# Design review: a minibinder for the THIF-type NAD/FAD binding fold protein of the Bacillus cereus group

The target was a THIF-type NAD/FAD binding fold domain-containing protein from the Bacillus cereus group.

Target sequence: MIQLYPFNVDIPIHIVQVGTGGTGSLVAQYVAQQMVTSRITEIKGILADADSIEEKNLRNQYFIKNEIGKKKADVLAKRYSNPFGIDLRSYSEEYIETTDLLMKLFDSLKVNNKKESIKILISCVDNNCAIRS

Starting binder sequence, 64 residues: SLEEFLEELEKNKNVRLVEIRGEPFLVFEVKNIEDFRRIFDIILKGYRGDIYRALKRYLRRNRQ

Backbone model:
Amino acid sequence: MIQLYPFNVDIPIHIVQVGTGGTGSLVAQYVAQQMVTSRITEIKGILADADSIEEKNLRNQYFIKNEIGKKKADVLAKRYSNPFGIDLRSYSEEYIETTDLLMKLFDSLKVNNKKESIKILISCVDNNCAIRS
Amino acid sequence: SLEEFLEELEKNKNVRLVEIRGEPFLVFEVKNIEDFRRIFDIILKGYRGDIYRALKRYLRRNRQ
Repeated sequence: MIQLYPFNVDIPIHIVQVGTGGTGSLVAQYVAQQMVTSRITEIKGILADADSIEEKNLRNQYFIKNEIGKKKADVLAKRYSNPFGIDLRSYSEEYIETTDLLMKLFDSLKVNNKKESIKILISCVDNNCAIRS
Repeated sequence: SLEEFLEELEKNKNVRLVEIRGEPFLVFEVKNIEDFRRIFDIILKGYRGDIYRALKRYLRRNRQ
């Protein structure tokens, strides 16, 4: 029995997700899950978040004790990338506060200056918790 | 479906199509994870030239 799947998935999808704590960790898991199951030939992502894992994060954010002090984005990207065969990277050097930096992240996903892609920015609004007051 | 996705772009404030440096960007502001999942799934599981073409058509409508 031959099962037929769509063959014409030609336009790359490039994803940048900003924020990986709270709702962001759930979104990252779902995004990775969908990247694993997609039929898209080139789908790539970046998790961007400068936050580090703290003890308060262990209960609800898919982190464990040995990960305290590591960057949330780095841990999640490593967790989901190679074991599942997807291209999911991290950017944890600073928070994303400018369009220039955001565009540099998207540009880093390009392959050999190919021009067309669908670009997806996912903002997990808990980062407005920079006010955390 | 494509029609459902285009309807969401017009009415759902948490997903937008914007143009930056001449390129289309889909921007999600995640307030409700179930709403995000529904819309994101439409893009990835239904993705074909139809979705890309629809995005380009939507951007042309915004140029008027």

Every structure here was a computer model, and every binding effect was predicted by scoring those modelled interfaces, not measured.

## 1. Arg21Gln and Arg37Phe

Consider Arg21Gln with Arg37Phe, a pair predicted to leave binding about the same. In a binder loop, Arg21 had packed against the target's Met103 and formed a salt bridge with its Asp107; Gln21 kept only the packing. On helix 2, Phe37 still packed against the target's Tyr30, as Arg37 had, and its backbone gained a hydrogen bond to that residue. The lost salt bridge was probably worth little, or was offset. The starting design remained the template.

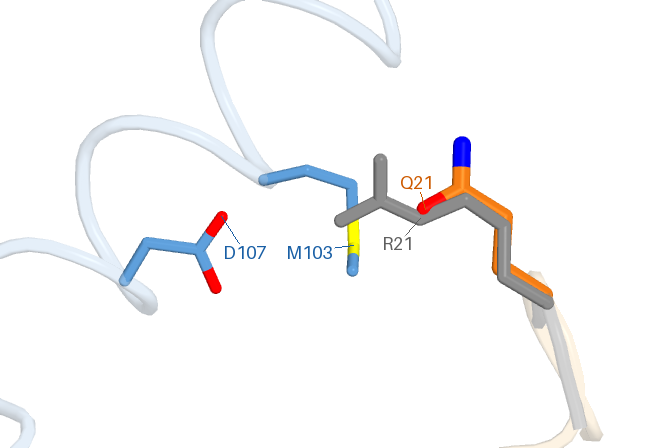
Arg21Gln beside the target's Met103 and Asp107, with the old side chain in gray, the new one in orange and the target's residues in blue. Each close-up shows one of several predicted models, with close polar atoms joined by dashes; only those that persist from model to model count as bonds in the text.

## 2. Phe28Met and Tyr47Ala

The Phe28Met, Tyr47Ala variant showed better predicted binding than the template. Residue 28, on strand 2 of the binder, kept its backbone hydrogen bonds with the target's Leu121 and Ser123 and its packing on Ile120, but lost Ile122. In a loop, Tyr47 had packed on the target's Ile13, Ile40 and Ile118, and its side chain had bonded to the backbone of Ile11; Ala47 made no lasting contact. The binder's Arg48 gained a salt bridge with the target's Asp10, an attraction of opposite charges that may have compensated. The pair was not separated, and both substitutions entered the template.

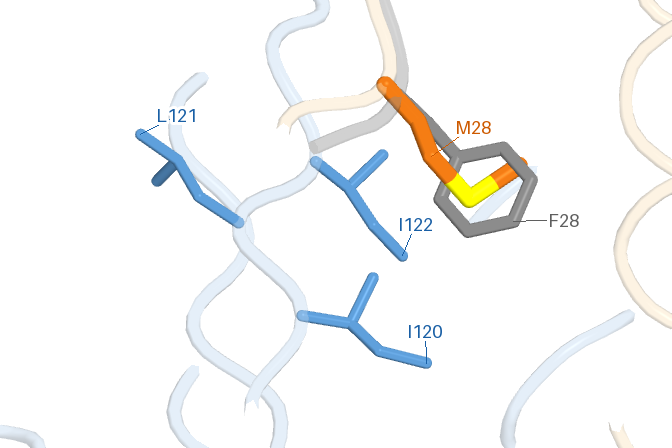
Phe28Met beside the target's Ile120, Leu121 and Ile122.

## 3. Phe25Val and Arg37Lys

In the Phe25Val, Arg37Lys variant, recognition of the target was predicted to improve on the template. Val25, on strand 2, kept Phe25's packing against the target's Phe106 and Lys119 but gave up Met103, which the binder's Glu23 now touched instead. Lys37 packed on the target's Tyr30 just as Arg37 had, and Arg48 gained contact with Ile11. A smaller nonpolar side chain apparently sufficed at position 25, though the gain belonged to the pair. Both substitutions were carried forward.

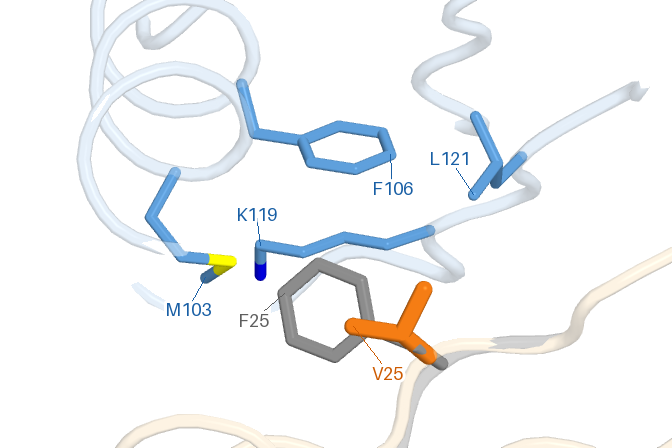
Phe25Val beside the target's Met103, Phe106, Lys119 and Leu121.

## 4. Leu26Arg and Tyr52Glu

Consider Leu26Arg with Tyr52Glu, which was predicted to make binding far worse. Arg26, on strand 2, kept the backbone hydrogen bonds to the target's Lys119 and Leu121 and still packed on Ile120, adding Ile118. On helix 3, Tyr52 had covered the target's Ile11, Glu116, Ser117 and Ile118; Glu52 lost all four and touched only Phe7. Arg48 also lost its packing on Ile11, Ile13 and Ile118. Charged side chains probably suited this largely nonpolar surface poorly, but the two effects could not be separated. The template was unchanged.

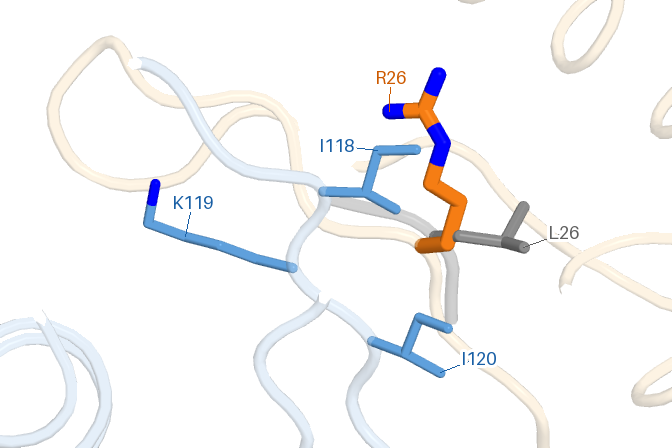
Leu26Arg beside the target's Ile118, Lys119 and Ile120.

## 5. Leu26Ile and Glu29Arg

The Leu26Ile, Glu29Arg variant showed predicted binding about equal to the template's. Ile26 repeated every contact of Leu26: backbone hydrogen bonds to the target's Lys119 and Leu121, and packing on Ile120. Also on strand 2, residue 29 made only a glancing contact with the target's Ser123 before and after, so reversing its charge probably had little to act on. Neither substitution was kept.

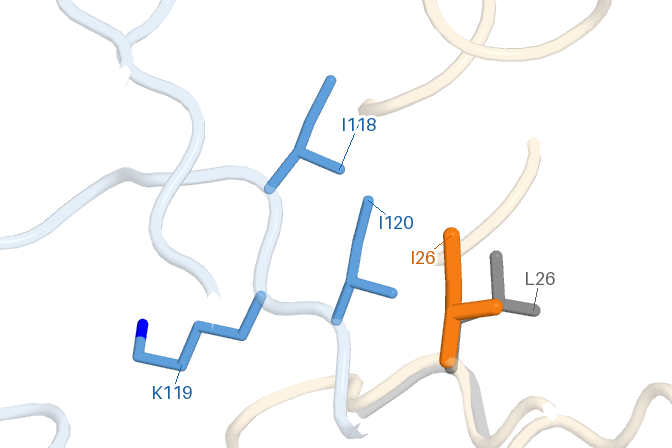
Leu26Ile beside the target's Ile118, Lys119 and Ile120.

## 6. Leu26Ile and Leu55Met

In the Leu26Ile, Leu55Met variant, recognition of the target was predicted to be about equal to that of the template. Ile26 again matched Leu26 contact for contact. Met55, on helix 3, packed on the target's Ile118, which Leu55 had not reached. Against that, the binder's Glu23 came near the target's Asp107, and these like charges may have cancelled any benefit. The template stood.

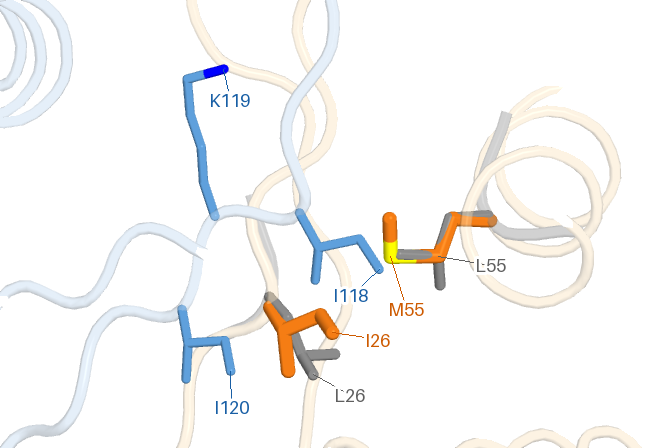
Leu26Ile, from the variant that also carried Leu55Met, beside the target's Ile118, Lys119 and Ile120.

## 7. Asp50Glu and Ile51Leu

Consider Asp50Glu with Ile51Leu, expected to leave binding much as it was. Both residues sat on helix 3. Position 50 had no lasting target contact with either acid, and Leu51 packed on the target's Ile118 exactly as Ile51 had. Each change preserved the chemical character of its side chain, which fits the flat result. Neither was adopted.

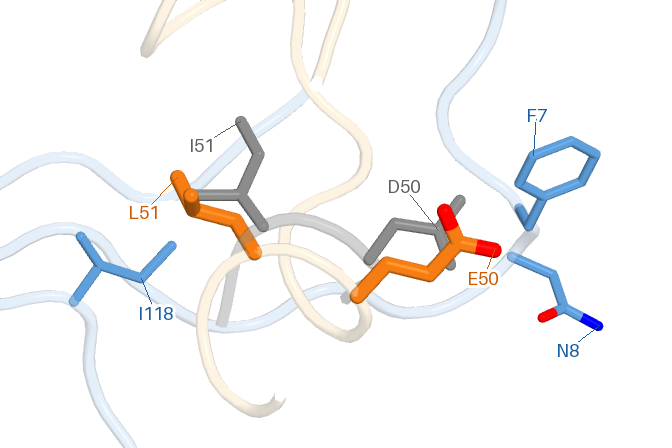
Ile51Leu and Asp50Glu beside the target's Phe7, Asn8 and Ile118.

## 8. Val27Tyr and Phe36Val

The Val27Tyr, Phe36Val variant showed poorer predicted binding than the template. On strand 2, Tyr27 kept Val27's packing on the target's Leu121 and added Ser123. On helix 2, Phe36 had packed on the target's Val27, Val31 and Ile122; Val36 held Val27 and picked up Tyr30, but lost the other two. The binder's Asp41 also lost its hydrogen bond with Tyr30. The smaller side chain at 36 may have covered too little nonpolar surface, although Tyr27 could have contributed. The template kept Val27 and Phe36.

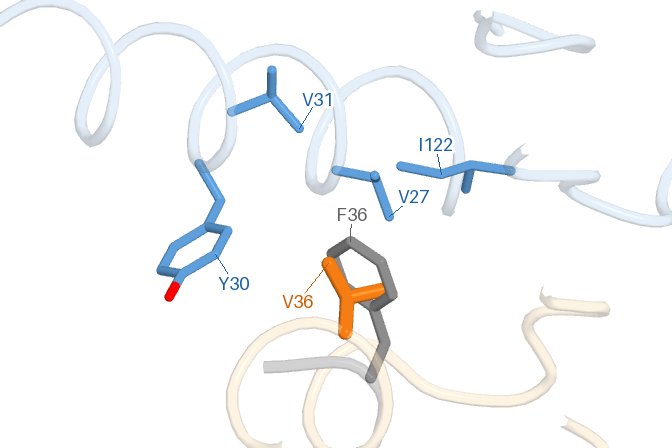
Phe36Val beside the target's Val27, Tyr30, Val31 and Ile122.

## 9. Arg21Gly and Lys37Phe

In the Arg21Gly, Lys37Phe variant, recognition of the target was predicted to be about the same as in the template. By now loop residue Arg21 packed on the target's Asp100 and formed a salt bridge with it; Gly21 made no lasting contact. On helix 2, Phe37 kept the packing on the target's Tyr30, and the binder's Val30 gained Thr23. As with Arg21Gln earlier, losing the salt bridge carried no clear predicted cost, perhaps because the charge pair contributed little. Both substitutions were dropped.

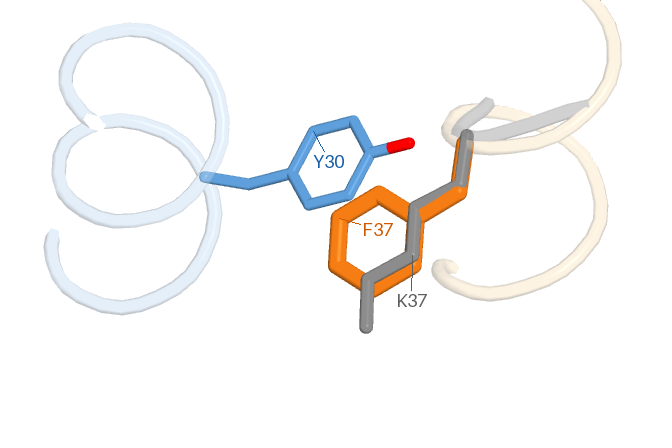
Lys37Phe beside the target's Tyr30.

## 10. Glu29Ile and Lys37Gln

Consider Glu29Ile with Lys37Gln, which was predicted to leave binding about level. On strand 2, Ile29 grazed the target's Ser123 no more firmly than Glu29 had. On helix 2, Gln37 packed on the target's Tyr30 as Lys37 had, so a positive charge there seemed unnecessary. The template was retained.

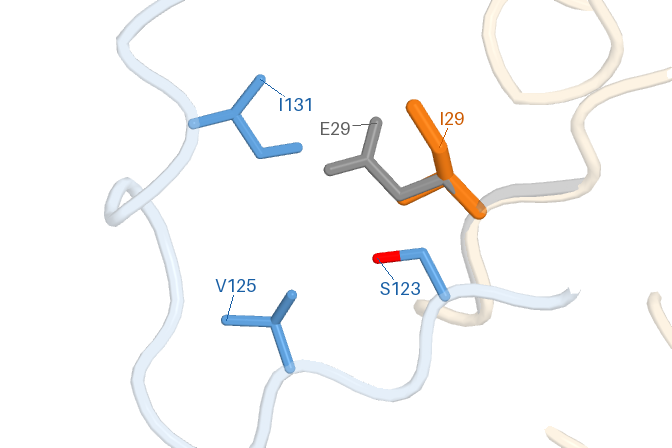
Glu29Ile beside the target's Ser123, Val125 and Ile131.

## 11. Arg21Glu and Val30His

The Arg21Glu, Val30His variant showed poorer predicted binding than the template. In the loop, Arg21's salt bridge with the target's Asp100 gave way to two like charges close together, though Glu21 did pack on Met103. At the end of strand 2, His30 kept the backbone hydrogen bond with the target's Ser123 but lost Val30's packing on Val27 and Cys124. Charge repulsion may have hurt, since the neutral replacements at 21 had not; the lost nonpolar packing is an equally open explanation. Neither substitution went forward.

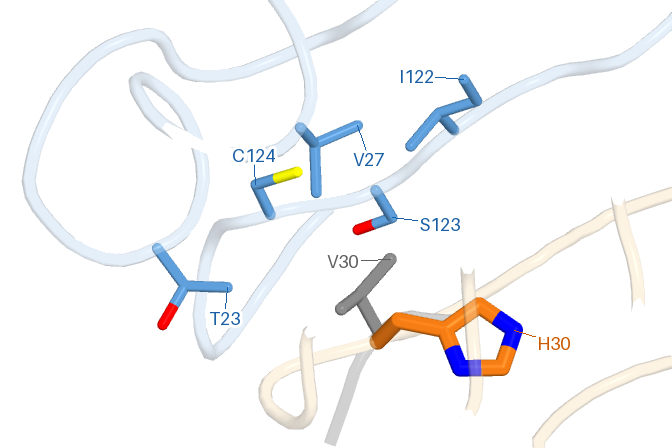
Val30His beside the target's Thr23, Val27, Ile122, Ser123 and Cys124.

## 12. Ile43Thr and Asp50Glu

In the Ile43Thr, Asp50Glu variant, recognition of the target was predicted to be about as good as in the template. On helix 2, the binder's Ile43 had packed on the target's Ile120, while Thr43 only grazed it. Neighbouring Leu44 exchanged the target's Gln34 for its Ile13 and Ile43, nonpolar contacts that may have made up the difference. Glu50, on helix 3, merely brushed the target's Asn8. The template did not change.

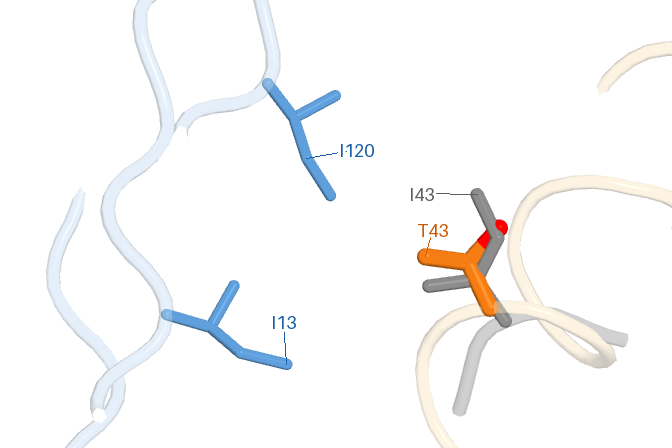
Ile43Thr beside the target's Ile13 and Ile120.

## 13. Phe36Tyr and Ile43Glu

Consider Phe36Tyr with Ile43Glu, predicted to worsen binding greatly. Both lay on helix 2. Tyr36 kept the target's Val31 and Ile122 but lost Val27, while Glu43 only grazed Ile118 and Ile120. The binder's Phe40 also lost its packing on Tyr30 and Val31. An acid facing nonpolar isoleucines was a likely burden, as the uncharged Thr43 had been tolerated, but Tyr36 was not tested alone. The template kept both original residues.

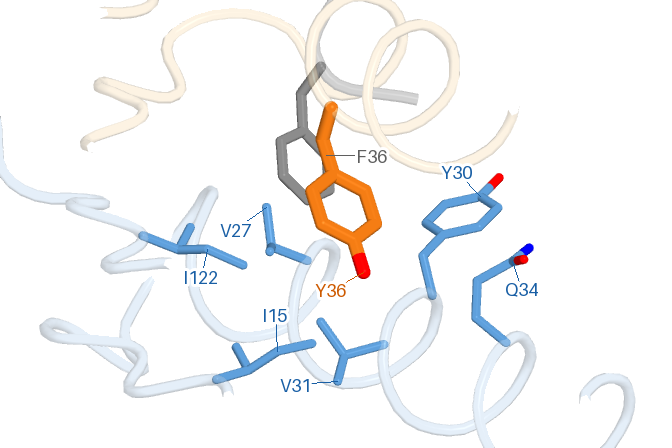
Phe36Tyr beside the target's Ile15, Val27, Tyr30, Val31, Gln34 and Ile122.

## 14. Lys37Leu and Tyr52Leu

The Lys37Leu, Tyr52Leu variant showed predicted binding about the same as the template's. Leu37, on helix 2, still packed on the target's Tyr30. On helix 3, Leu52 kept Tyr52's contacts with the target's Glu116 and Ile118 but lost Ile11 and Ser117. Elsewhere, Val25 gained Met103, while Asp41 lost its hydrogen bond with Tyr30. A nonpolar side chain at 52 probably preserved enough of the packing. Neither substitution was taken up.

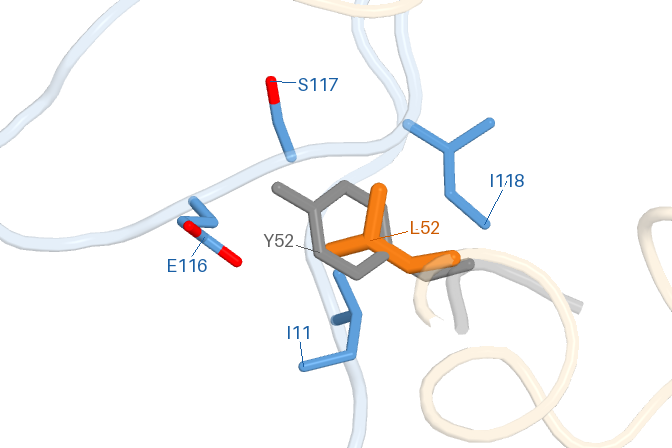
Tyr52Leu beside the target's Ile11, Glu116, Ser117 and Ile118.

## 15. Val25Ala and Arg48Ser

In the Val25Ala, Arg48Ser variant, recognition of the target was predicted to be poorer than in the template. On strand 2, Ala25 lost the target's Phe106 and only grazed Lys119. On helix 3, Arg48 had packed on the target's Ile11, Ile13, Thr41 and Ile118; Ser48 kept only Ile11, adding a side-chain hydrogen bond to its backbone. Both new side chains were smaller and covered less of the target, a plausible cause, though their shares are unknown. The template was left alone.

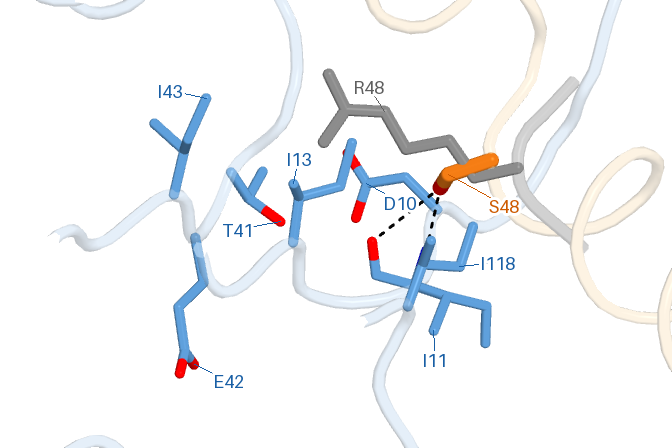
Arg48Ser beside the target's Asp10, Ile11, Ile13, Thr41, Glu42, Ile43 and Ile118.

## 16. Ile33Met and Asp50Ser

Consider Ile33Met with Asp50Ser, which was predicted to have little effect on binding. On helix 2, Met33 kept Ile33's packing on the target's Leu26 and Val27 and added Tyr30. Ser50, on helix 3, made no lasting contact, like Asp50 before it. One nonpolar side chain had replaced another at 33, so similar binding was plausible. The template continued unaltered.

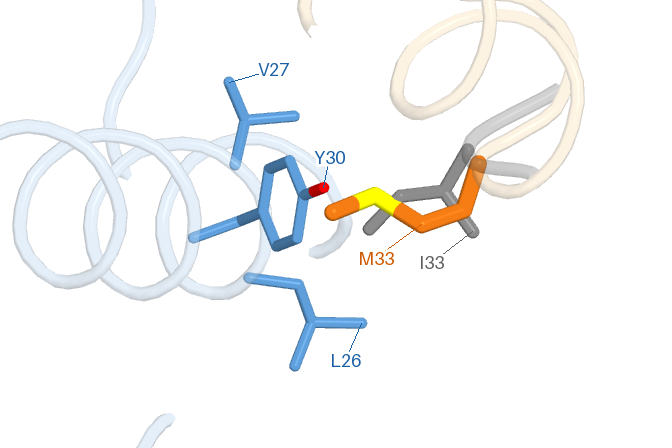
Ile33Met beside the target's Leu26, Val27 and Tyr30.

## 17. Val25Ile and Ile51Met

The Val25Ile, Ile51Met variant showed predicted binding about equal to the template's. Ile25, on strand 2, kept the target's Phe106 and Lys119 and added Met103. Met51, on helix 3, packed on the target's Ile118 as Ile51 had. However, Arg48 lost Ile11 and Ile13, and the binder's Ile43 lost Ile120, which may have offset the added packing. Neither substitution was kept.

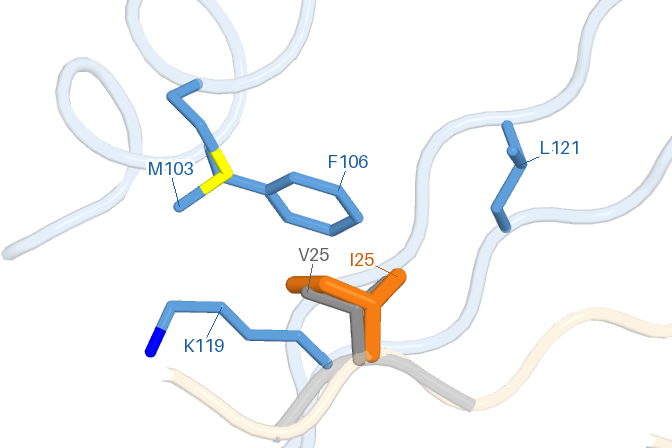
Val25Ile beside the target's Met103, Phe106, Lys119 and Leu121.

## The overall best design

The best predicted binder was the template set by the third variant. It differed from the start by Phe25Val, Phe28Met, Arg37Lys and Tyr47Ala.

Final binder sequence: SLEEFLEELEKNKNVRLVEIRGEPVLVMEVKNIEDFKRIFDIILKGARGDIYRALKRYLRRNRQ

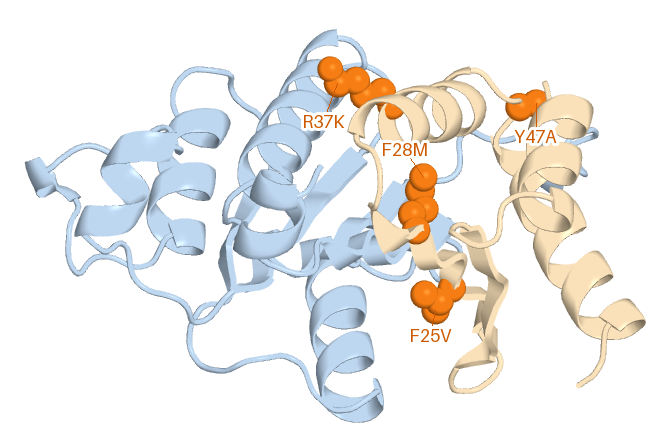
The whole final complex, with the target in pale blue, the binder in pale orange and the side chains that differ from the start as orange spheres.

## What this target wants from a binder

The predictions favor a binder strand paired with the target's Lys119 to Ser123 stretch through the backbones of residues 26, 28 and 30. Position 26 accepted Leu or Ile; Arg appeared only in a far worse pair. Position 25 suited Val or Ile, while Ala came with a loss. Met28 belonged to an improved pair. Val is the safer choice at 27 and 30, since Tyr27 and His30 each appeared in a poorer variant.

On helix 2, nonpolar side chains should cover the target's Leu26, Val27, Tyr30, Val31 and Ile122. Phe36 is best kept, as both its replacements came in losing pairs, and position 33 took Ile or Met. Position 43 tolerated Thr, but Glu there is best avoided. Position 37 was permissive: Arg, Lys, Phe, Gln and Leu all packed on Tyr30.

Around helix 3, Arg48 deserves caution, because Ser48 was tested only alongside Ala25. Position 51 accepted Ile, Leu or Met against the target's Ile118. Position 52 suited Tyr or Leu, whereas Glu accompanied a severe predicted loss.

At loop position 21, near the target's Asp100 and Asp107, Arg, Gln and Gly looked interchangeable; an acid is a poor bet. Positions 29 and 50 barely met the target and offered little leverage. Because substitutions came in pairs, the residues blamed here remain suspects, best tested singly.